# Nanobody variants against the twinfilin-2 ADF-H domain

A phenylalanine on a helix, flanked by glutamates and an arginine, marks this site on the ADF-H domain of zebrafish twinfilin-2. The neighbouring strands and a charged loop complete the surface. All structures here are predicted by computer, and every outcome is calculated from the modelled interface rather than measured.

Target sequence: LVLVVTEELREFLARARNGTGRLIQVLIRDEQLVLGAYREPRHSWDKDYDPVLLPLLDPLEPCYILYRLDSKNAQGYEWLFISWSPDQSPVRQKMLYAATRATVKKEFGGGHVKDEMFGTVEEDICLQGYLRHIT

Starting nanobody: ELQLVESGGGLVQAGGSLTVSCAASGDISKIAIMGWSRQAPGKERELVAEINKGGVINYADTVKGRFTISRDNAKNTLYLQMNSLKPEDTAMYYCAAIAFIGGGLKKHWGQGTQVTVSG

Predicted structure:
Amino acid sequence: LVLVVTEELREFLARARNGTGRLIQVLIRDEQLVLGAYREPRHSWDKDYDPVLLPLLDPLEPCYILYRLDSKNAQGYEWLFISWSPDQSPVRQKMLYAATRATVKKEFGGGHVKDEMFGTVEEDICLQGYLRHIT
Amino acid sequence: ELQLVESGGGLVQAGGSLTVSCAASGDISKIAIMGWSRQAPGKERELVAEINKGGVINYADTVKGRFTISRDNAKNTLYLQMNSLKPEDTAMYYCAAIAFIGGGLKKHWGQGTQVTVSG
């Protein structure tokens, strides 16, 4: 089953992936992929990471996060693609997010994604979690 | 050209309520996100609340449960209902919109409306 990507989300992702925003949240609502939060940078990618990301993590609801690093490749800025899937969220939602992950990466553009992360607790995907992941 | 005009600020006692409004005009069809930010003297501007075209709402932790953002699409007006106001809510409140421009995204700001909470 492939969830519908709203035209609003598709257009937003296309514009934002080449911009200077820090974070794009993507949610599943009513079995559709929709835009969640959007955050602009305040400092460097590492200083923004925990203050910008962690407040958006709901312990009862999964989400996708696209997080912009300051580094670039041939496609432009490099992004992390983070899947948040907390244990206390409903099983049906966890299954939908797991099944839909590839669609979000494809819609955003895999060439913009430097690395992918998955977490069920904040320690998995916070800054220290990311730094352990890449070491 | 997109324009944002805030109104409704003023002086209010702690524990009181106030609604600020933001009227959007011009090229409003390109707006993807609208929201409120605030800046107290000597502090950095901080996001208070936002709502996107799809209706997803986000609040800063410091205002959750006390503030409500809403949008009247017929009037192209954004509202922030502020209840249980505290002296630390004193700030210039700015309306902001993120809109599609040229193949990218551009943030537009209003000039702000002052909210002062005394007592």
């Amino acid at each position: 089953l492939v969830l519908v990507v709203t035209e609003e989300l598709r257009e937003f992702l296309a514009r934002a992936r080449n911009g200077t925003g820090r974070l794009i949240q993507v949610l599943i609502r009513d079995e559709q992929l929709v835009l969640g939060a959007y955050r602009e940078p305040r400092h460097s990618w590492d200083k923004d990471y925990d203050p910008v990301l962690l407040p958006l993590l709901d312990p009862l609801e999964p989400c996708y996060i696209l997080y912009r690093l300051d580094s670039k490749n041939a496609q432009g800025y490099e992004w992390l693609f983070i899947s948040w899937s907390p244990d206390q969220s409903p099983v049906r939602q966890k299954m939908l997010y797991a099944a839909t992950r590839a669609t979000v990466k494809k819609e955003f553009g895999g060439g913009h994604v430097k690395d992918e992360m998955f977490g069920t607790v904040e320690e998995d995907i916070c800054l220290q979690g990311y730094l352990r992941h890449i070491t | 050209e997109l324009q944002l005009v805030e109104s409704g600020g003023g002086l209010v006692q702690a524990g009181g309520s106030l609604t600020v409004s933001c009227a959007a005009s011009g090229d409003i069809s390109k707006i993807a996100i609208m929201g409120w930010s605030r800046q107290a003297p000597g502090k950095e501007r901080e996001l208070v609340a936002e709502i996107n075209k799809g209706g997803v709402i986000n609040y800063a932790d410091t205002v959750k449960g006390r503030f409500t953002i809403s949008r009247d699409n017929a009037k192209n007006t954004l509202y922030l209902q502020m209840n249980s106001l505290k002296p630390e809510d004193t700030a210039m409140y700015y309306c902001a919109a993120i809109a599609f421009i040229g193949g990218g995204l551009k943030k537009h700001w209003g000039q702000g409306t002052q909210v002062t909470v005394s007592g």

Numbering is sequential along each chain. Mutations are always in the binder, and each mutant is compared with the reference, the best design so far.

## Ile33Leu, Ile98Leu, Gly104Asp and Leu105Phe

Ile33 touches target Phe12, Leu35 and Tyr38, and Ile98 shares that tyrosine. The Gly104 backbone hydrogen-bonds to target Arg15, while Leu105 sits among target Phe12, Arg15, Ala16 and Tyr38.

The mutant ranks about level and is not kept. Leu98 gains target Phe12, but Leu33 keeps only Tyr38, Phe105 loses it, and Asp104 has no steady contact. Hydrophobic packing may simply be redistributed.

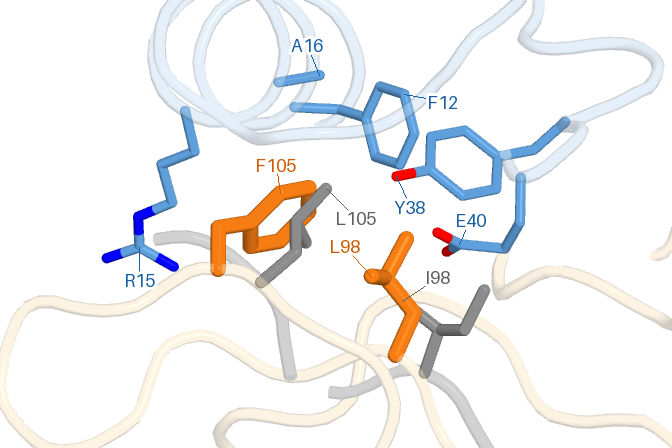
Leu105Phe and Ile98Leu near target Phe12, Arg15 and Tyr38, with old side chains gray, new ones orange and target residues blue. Each close-up shows one of several predicted models, with close polar atoms joined by dashes; the description keeps to bonds found in a majority of the models.

## Ala32Tyr, Ile98Val, Phe100Lys and Gly104Trp

Ala32 in CDR1 touches target Phe12. In CDR3, Phe100 covers target Glu11, Phe12 and Arg15, while Ile98 and Gly104 meet target Tyr38 and Arg15, respectively.

A large predicted loss follows. Lys100 pairs with target Glu11 but leaves Phe12 and brings positive charge close to Arg15. That repulsion may hurt, though the bulk of Tyr32 and Trp104 or the smaller Val98 could contribute.

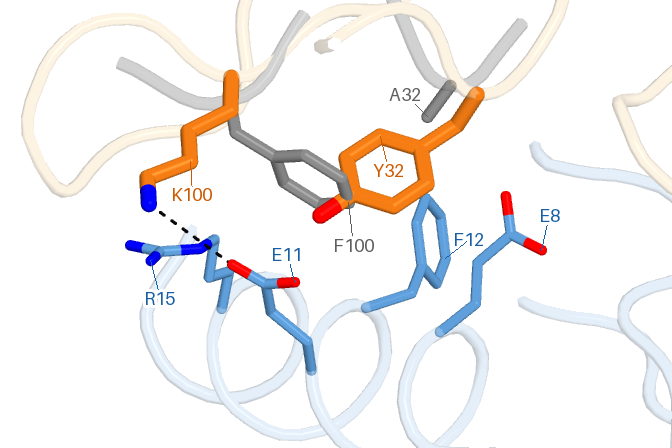
Phe100Lys and Ala32Tyr beside target Glu8, Glu11, Phe12 and Arg15.

## Asn52Thr and Lys53Arg

In CDR2, Asn52 hydrogen-bonds to the backbone of target Leu35 and Gly36, and Lys53 rests against target Glu8.

This mutant ranks higher and becomes the reference. Thr52 gives up those bonds but still touches target Leu35, and binder Asn58 now bonds to the target Gly36 backbone. Arg53 forms a salt bridge with target Glu8, a plausible source of the gain, although neither mutation is tested alone.

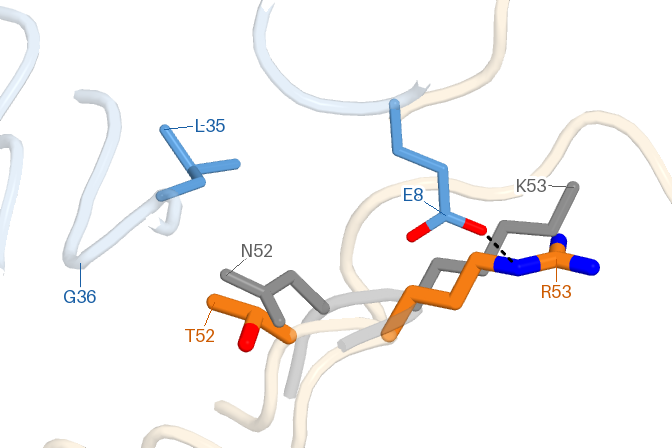
Asn52Thr and Lys53Arg with target Glu8, Leu35 and Gly36.

## Ile33Tyr, Glu50Trp, Phe100Leu and Lys107Arg

Ile33 touches target Leu35, and Phe100 lies on the target helix. Glu50 and Lys107 form salt bridges with target Arg39 and Glu40, respectively.

The design ranks far lower and cannot be placed reliably, so its contacts explain nothing. Crowding by two new aromatic rings and removal of the acid at position 50 are possible causes.

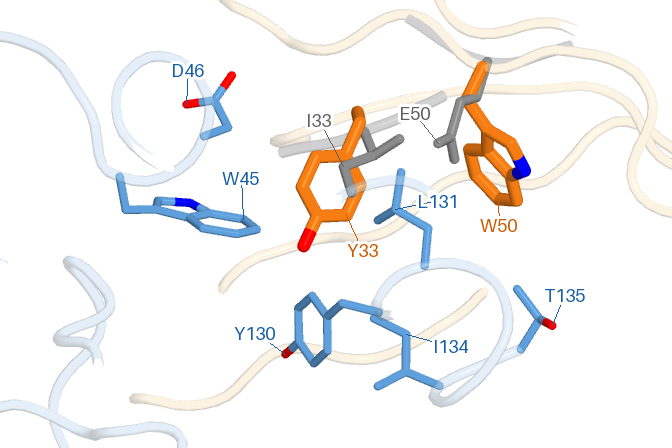
Ile33Tyr and Glu50Trp, with the old binder laid onto the new pose, near target Trp45, Tyr130 and Ile134.

## Gly104Asp and Lys107Tyr

Gly104 now only grazes target Arg15, and Lys107 pairs with target Glu40.

The ranking is essentially unchanged, and the reference stays. Asp104 finds no lasting partner, while Tyr107 lies against target Glu40. This salt bridge appears replaceable by packing.

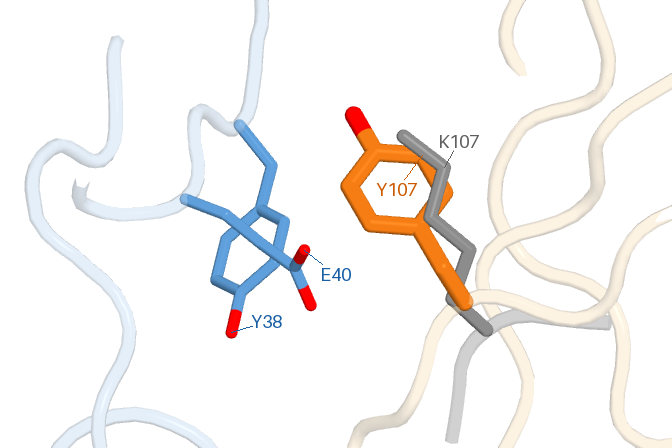
Lys107Tyr beside target Tyr38 and Glu40.

## Thr52Phe and Gly104Glu

Thr52 contacts target Leu35, while Gly104 lies at the fringe of target Arg15.

The predicted loss is large. Phe52 spreads across target Leu35 through Tyr38, and Glu104 makes no steady contact. Binder Ile33 and Val56 lose target Leu35 and Leu27, respectively, suggesting that the ring displaces its neighbours.

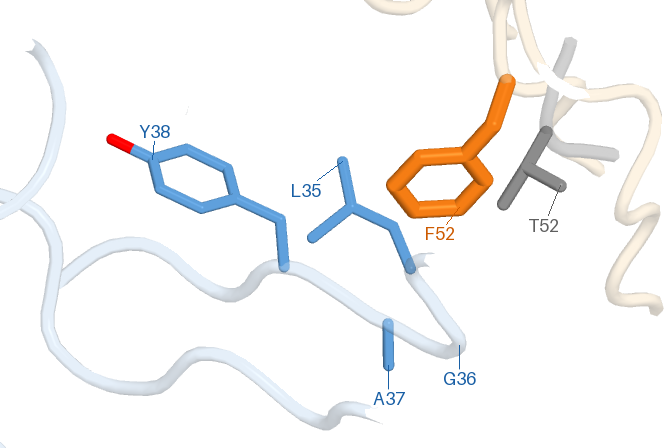
Thr52Phe against target Leu35, Gly36, Ala37 and Tyr38.

## Arg53Tyr and Phe100Tyr

Arg53 pairs with target Glu8, and Phe100 spans target Glu11, Phe12 and Arg15.

The mutant roughly ties with the reference and is set aside. Both tyrosines preserve the packing. A new salt bridge from binder Lys30 to target Glu11 may offset the one lost with Arg53.

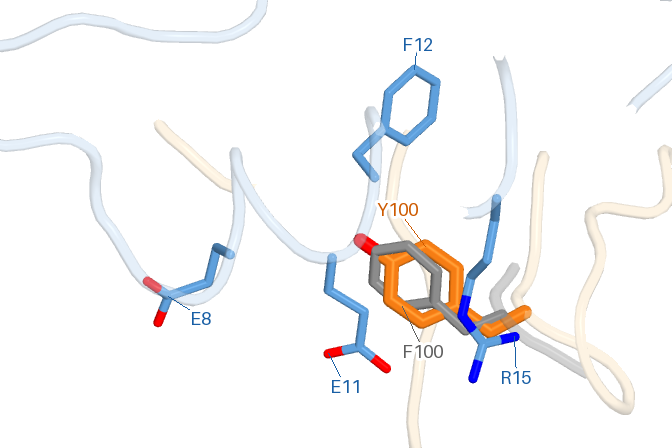
Phe100Tyr with target Glu11, Phe12 and Arg15.

## Val56Asn

Val56 in CDR2 rests on the target strands at Leu27 and Gly36.

A slight predicted gain makes this the reference. Asn56 trades contact with target Leu27 for a hydrogen bond to the Gly36 backbone. Glycine leaves its backbone accessible, which probably suits a small amide.

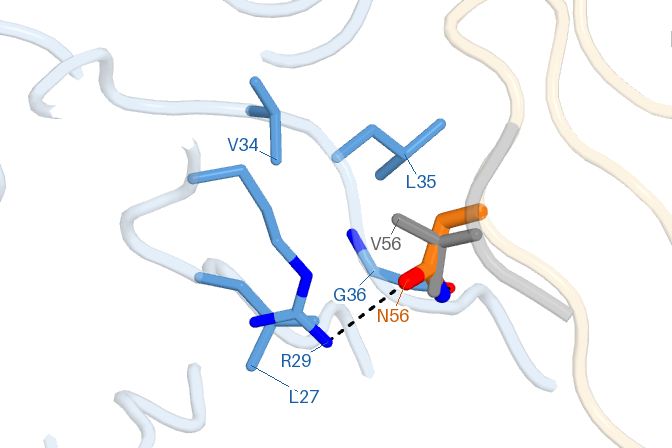
Val56Asn near target Leu27, Arg29 and Gly36.

## Phe100Leu and Gly104Asp

Phe100 contacts target Glu11, Phe12 and Arg15, the last of which Gly104 only brushes.

The ranking hardly moves, so neither mutation is kept. Leu100 loses target Phe12 but holds the other two, and Asp104 remains marginal. A smaller hydrophobic side chain seems adequate at position 100.

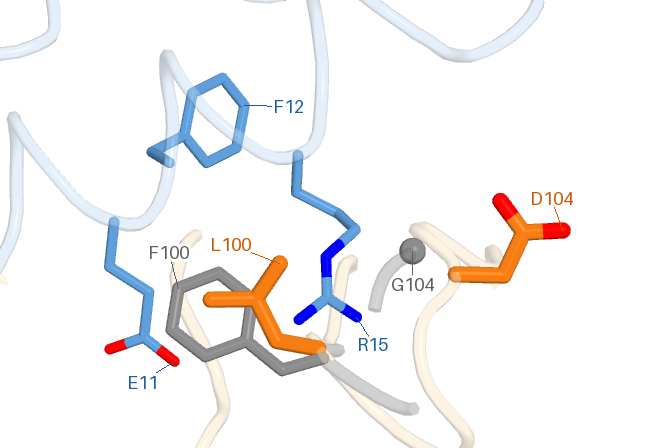
Phe100Leu and Gly104Asp beside target Glu11, Phe12 and Arg15.

## Ala32Leu, Asn56Val, Ile98Leu and Gly103Pro

Ala32 touches target Phe12, Asn56 bonds to target Gly36, Ile98 meets target Tyr38, and Gly103 skims target Arg15.

The combination ranks slightly higher and is carried forward. Leu32 reaches both Glu8 and Phe12 on the target, Val56 recovers target Leu27, and binder Arg53 regains its salt bridge. Positions 98 and 103 keep their contacts. Fuller packing or a proline-stiffened loop may help, but no mutation can be credited individually.

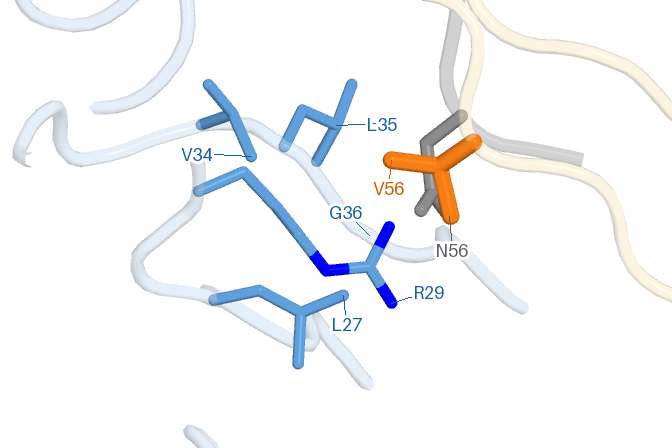
Asn56Val near target Leu27, Leu35 and Gly36.

## Arg53Tyr, Asn58Phe, Pro103Asp and Leu105Met

Arg53 and Asn58 make polar bonds to target Glu8 and Gly36, respectively. Pro103 grazes target Arg15, and Leu105 sits between the target helix and Tyr38.

The result is a predicted loss. Met105 retains the leucine's contacts, Asp103 stays peripheral, Tyr53 bonds to target Thr6, and Phe58 moves to target Pro55 and Leu56. These contacts apparently fail to repay the two lost polar bonds and binder Leu32's departure from the helix.

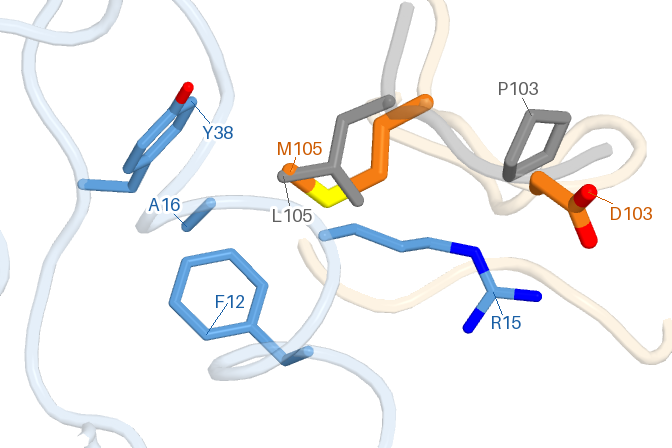
Leu105Met and Pro103Asp with target Phe12, Arg15, Ala16 and Tyr38.

## Val56Asn, Asn58Tyr, Phe100Leu and Pro103Tyr

Val56 touches target Leu27 and Gly36, and Asn58 bonds to that glycine. Phe100 covers the target helix, which Pro103 scarcely reaches.

This mutant ranks lower. Asn56 now bonds to target Arg29, Leu100 leaves target Glu11, and both tyrosines make only glancing contact. Since Val56Asn and Phe100Leu are tolerated elsewhere, suspicion falls on the tyrosines, particularly the removal of Asn58's hydrogen bond.

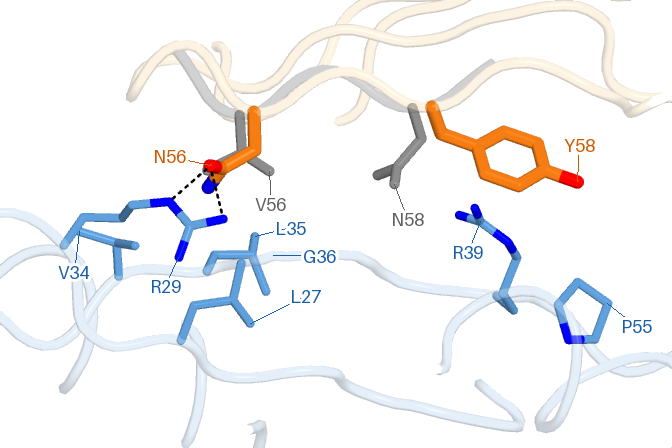
Val56Asn and Asn58Tyr near target Arg29, Gly36, Arg39 and Pro55.

## Val56Trp and Leu105Asp

Val56 lies on target Leu27 and Gly36, while Leu105 nestles among target Phe12, Arg15, Ala16 and Tyr38.

The pair ranks far below the reference. Trp56 adds target Ala37, but binder Asn58 loses its hydrogen bond. Asp105 exchanges all its packing for a backbone hydrogen bond to target Tyr38. A charge on this largely nonpolar patch is probably costly, though the tryptophan may share the blame.

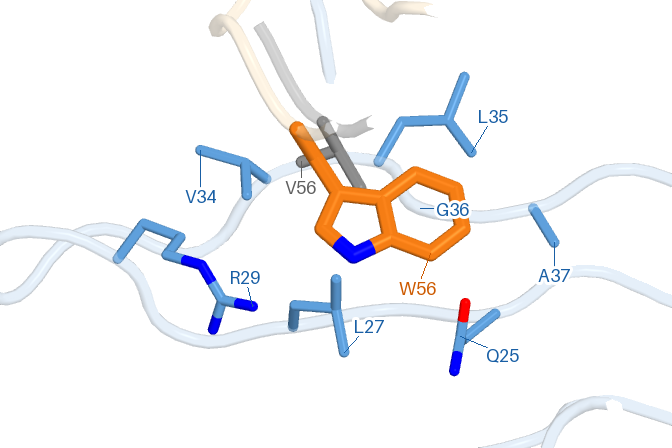
Val56Trp beside target Leu27, Gly36 and Ala37.

## Ala99Thr and Phe100Leu

Ala99 has no steady partner, while Phe100 touches target Glu11, Phe12 and Arg15.

No clear gain or loss is predicted, and the reference stands. Thr99 also stays off the target. Leu100 loses target Phe12 but adds a backbone hydrogen bond to Arg15, which may compensate.

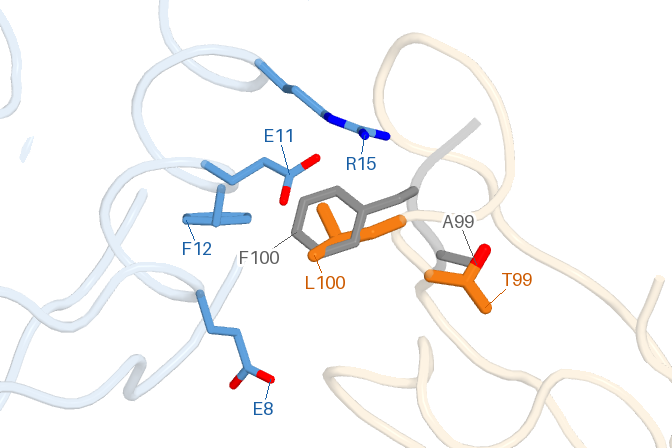
Phe100Leu and Ala99Thr near target Glu11, Phe12 and Arg15.

## Pro103Glu and Leu105Asp

Pro103 lightly touches target Arg15, and Leu105 spans the gap from the target helix to Tyr38.

Together the mutations bring a large predicted loss. Glu103 has no stable contact. Asp105 hydrogen-bonds to target Tyr38 and the backbone of Thr20 and Gly21, but abandons Phe12, Arg15 and Ala16. Both Asp105 mutants rank far lower, suggesting that polar bonds cannot replace this hydrophobic packing.

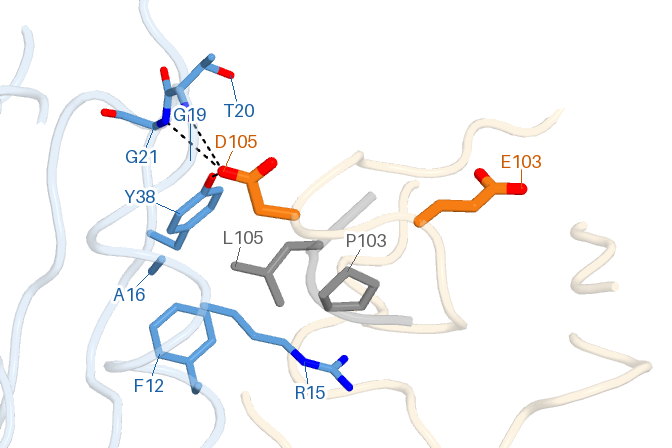
Leu105Asp and Pro103Glu with target Phe12, Arg15, Thr20, Gly21 and Tyr38.

## Final design: Ala32Leu, Asn52Thr, Lys53Arg, Ile98Leu and Gly103Pro

The best design carries these five mutations, with position 56 back at valine. It ranks far higher than the start, and its interface is confidently predicted.

Final sequence: ELQLVESGGGLVQAGGSLTVSCAASGDISKILIMGWSRQAPGKERELVAEITRGGVINYADTVKGRFTISRDNAKNTLYLQMNSLKPEDTAMYYCAALAFIGPGLKKHWGQGTQVTVSG

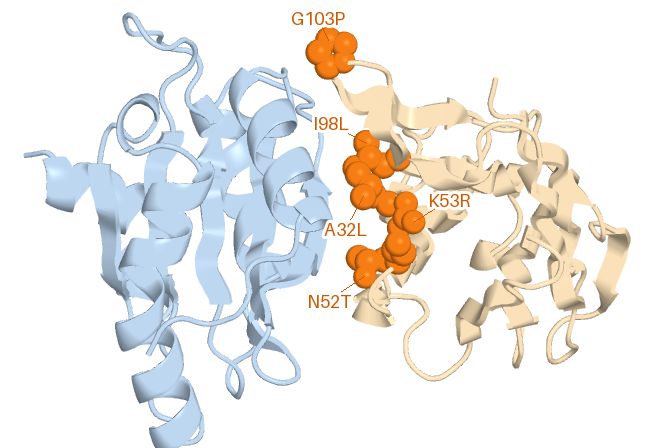
The final complex, with the target pale blue, the binder pale orange and side chains that differ from the start as orange spheres.

## What this target wants

The predictions favor hydrophobic cover over target Phe12, Ala16 and Tyr38, supplied by binder Leu105 with help from Leu32, Leu98 and Phe100. Phenylalanine appears tolerated at binder position 105, as do tyrosine and leucine at 100.

Along the target strands, they favor compact CDR2 side chains: Thr52, valine or asparagine at 56, and Asn58 to bond with the target backbone. Binder Arg53, Glu50 and Glu44 match the charges of target Glu8, Arg39 and Arg42, respectively, though none is tested alone.

The clearest thing to avoid is aspartate at binder position 105. Lysine at 100 and aromatic rings at 33, 50, 52 or 58 also deserve caution, although each occurs only alongside other mutations. Acids at 103 or 104 form no salt bridge with target Arg15, so a nearby opposite charge is not reason enough to add one.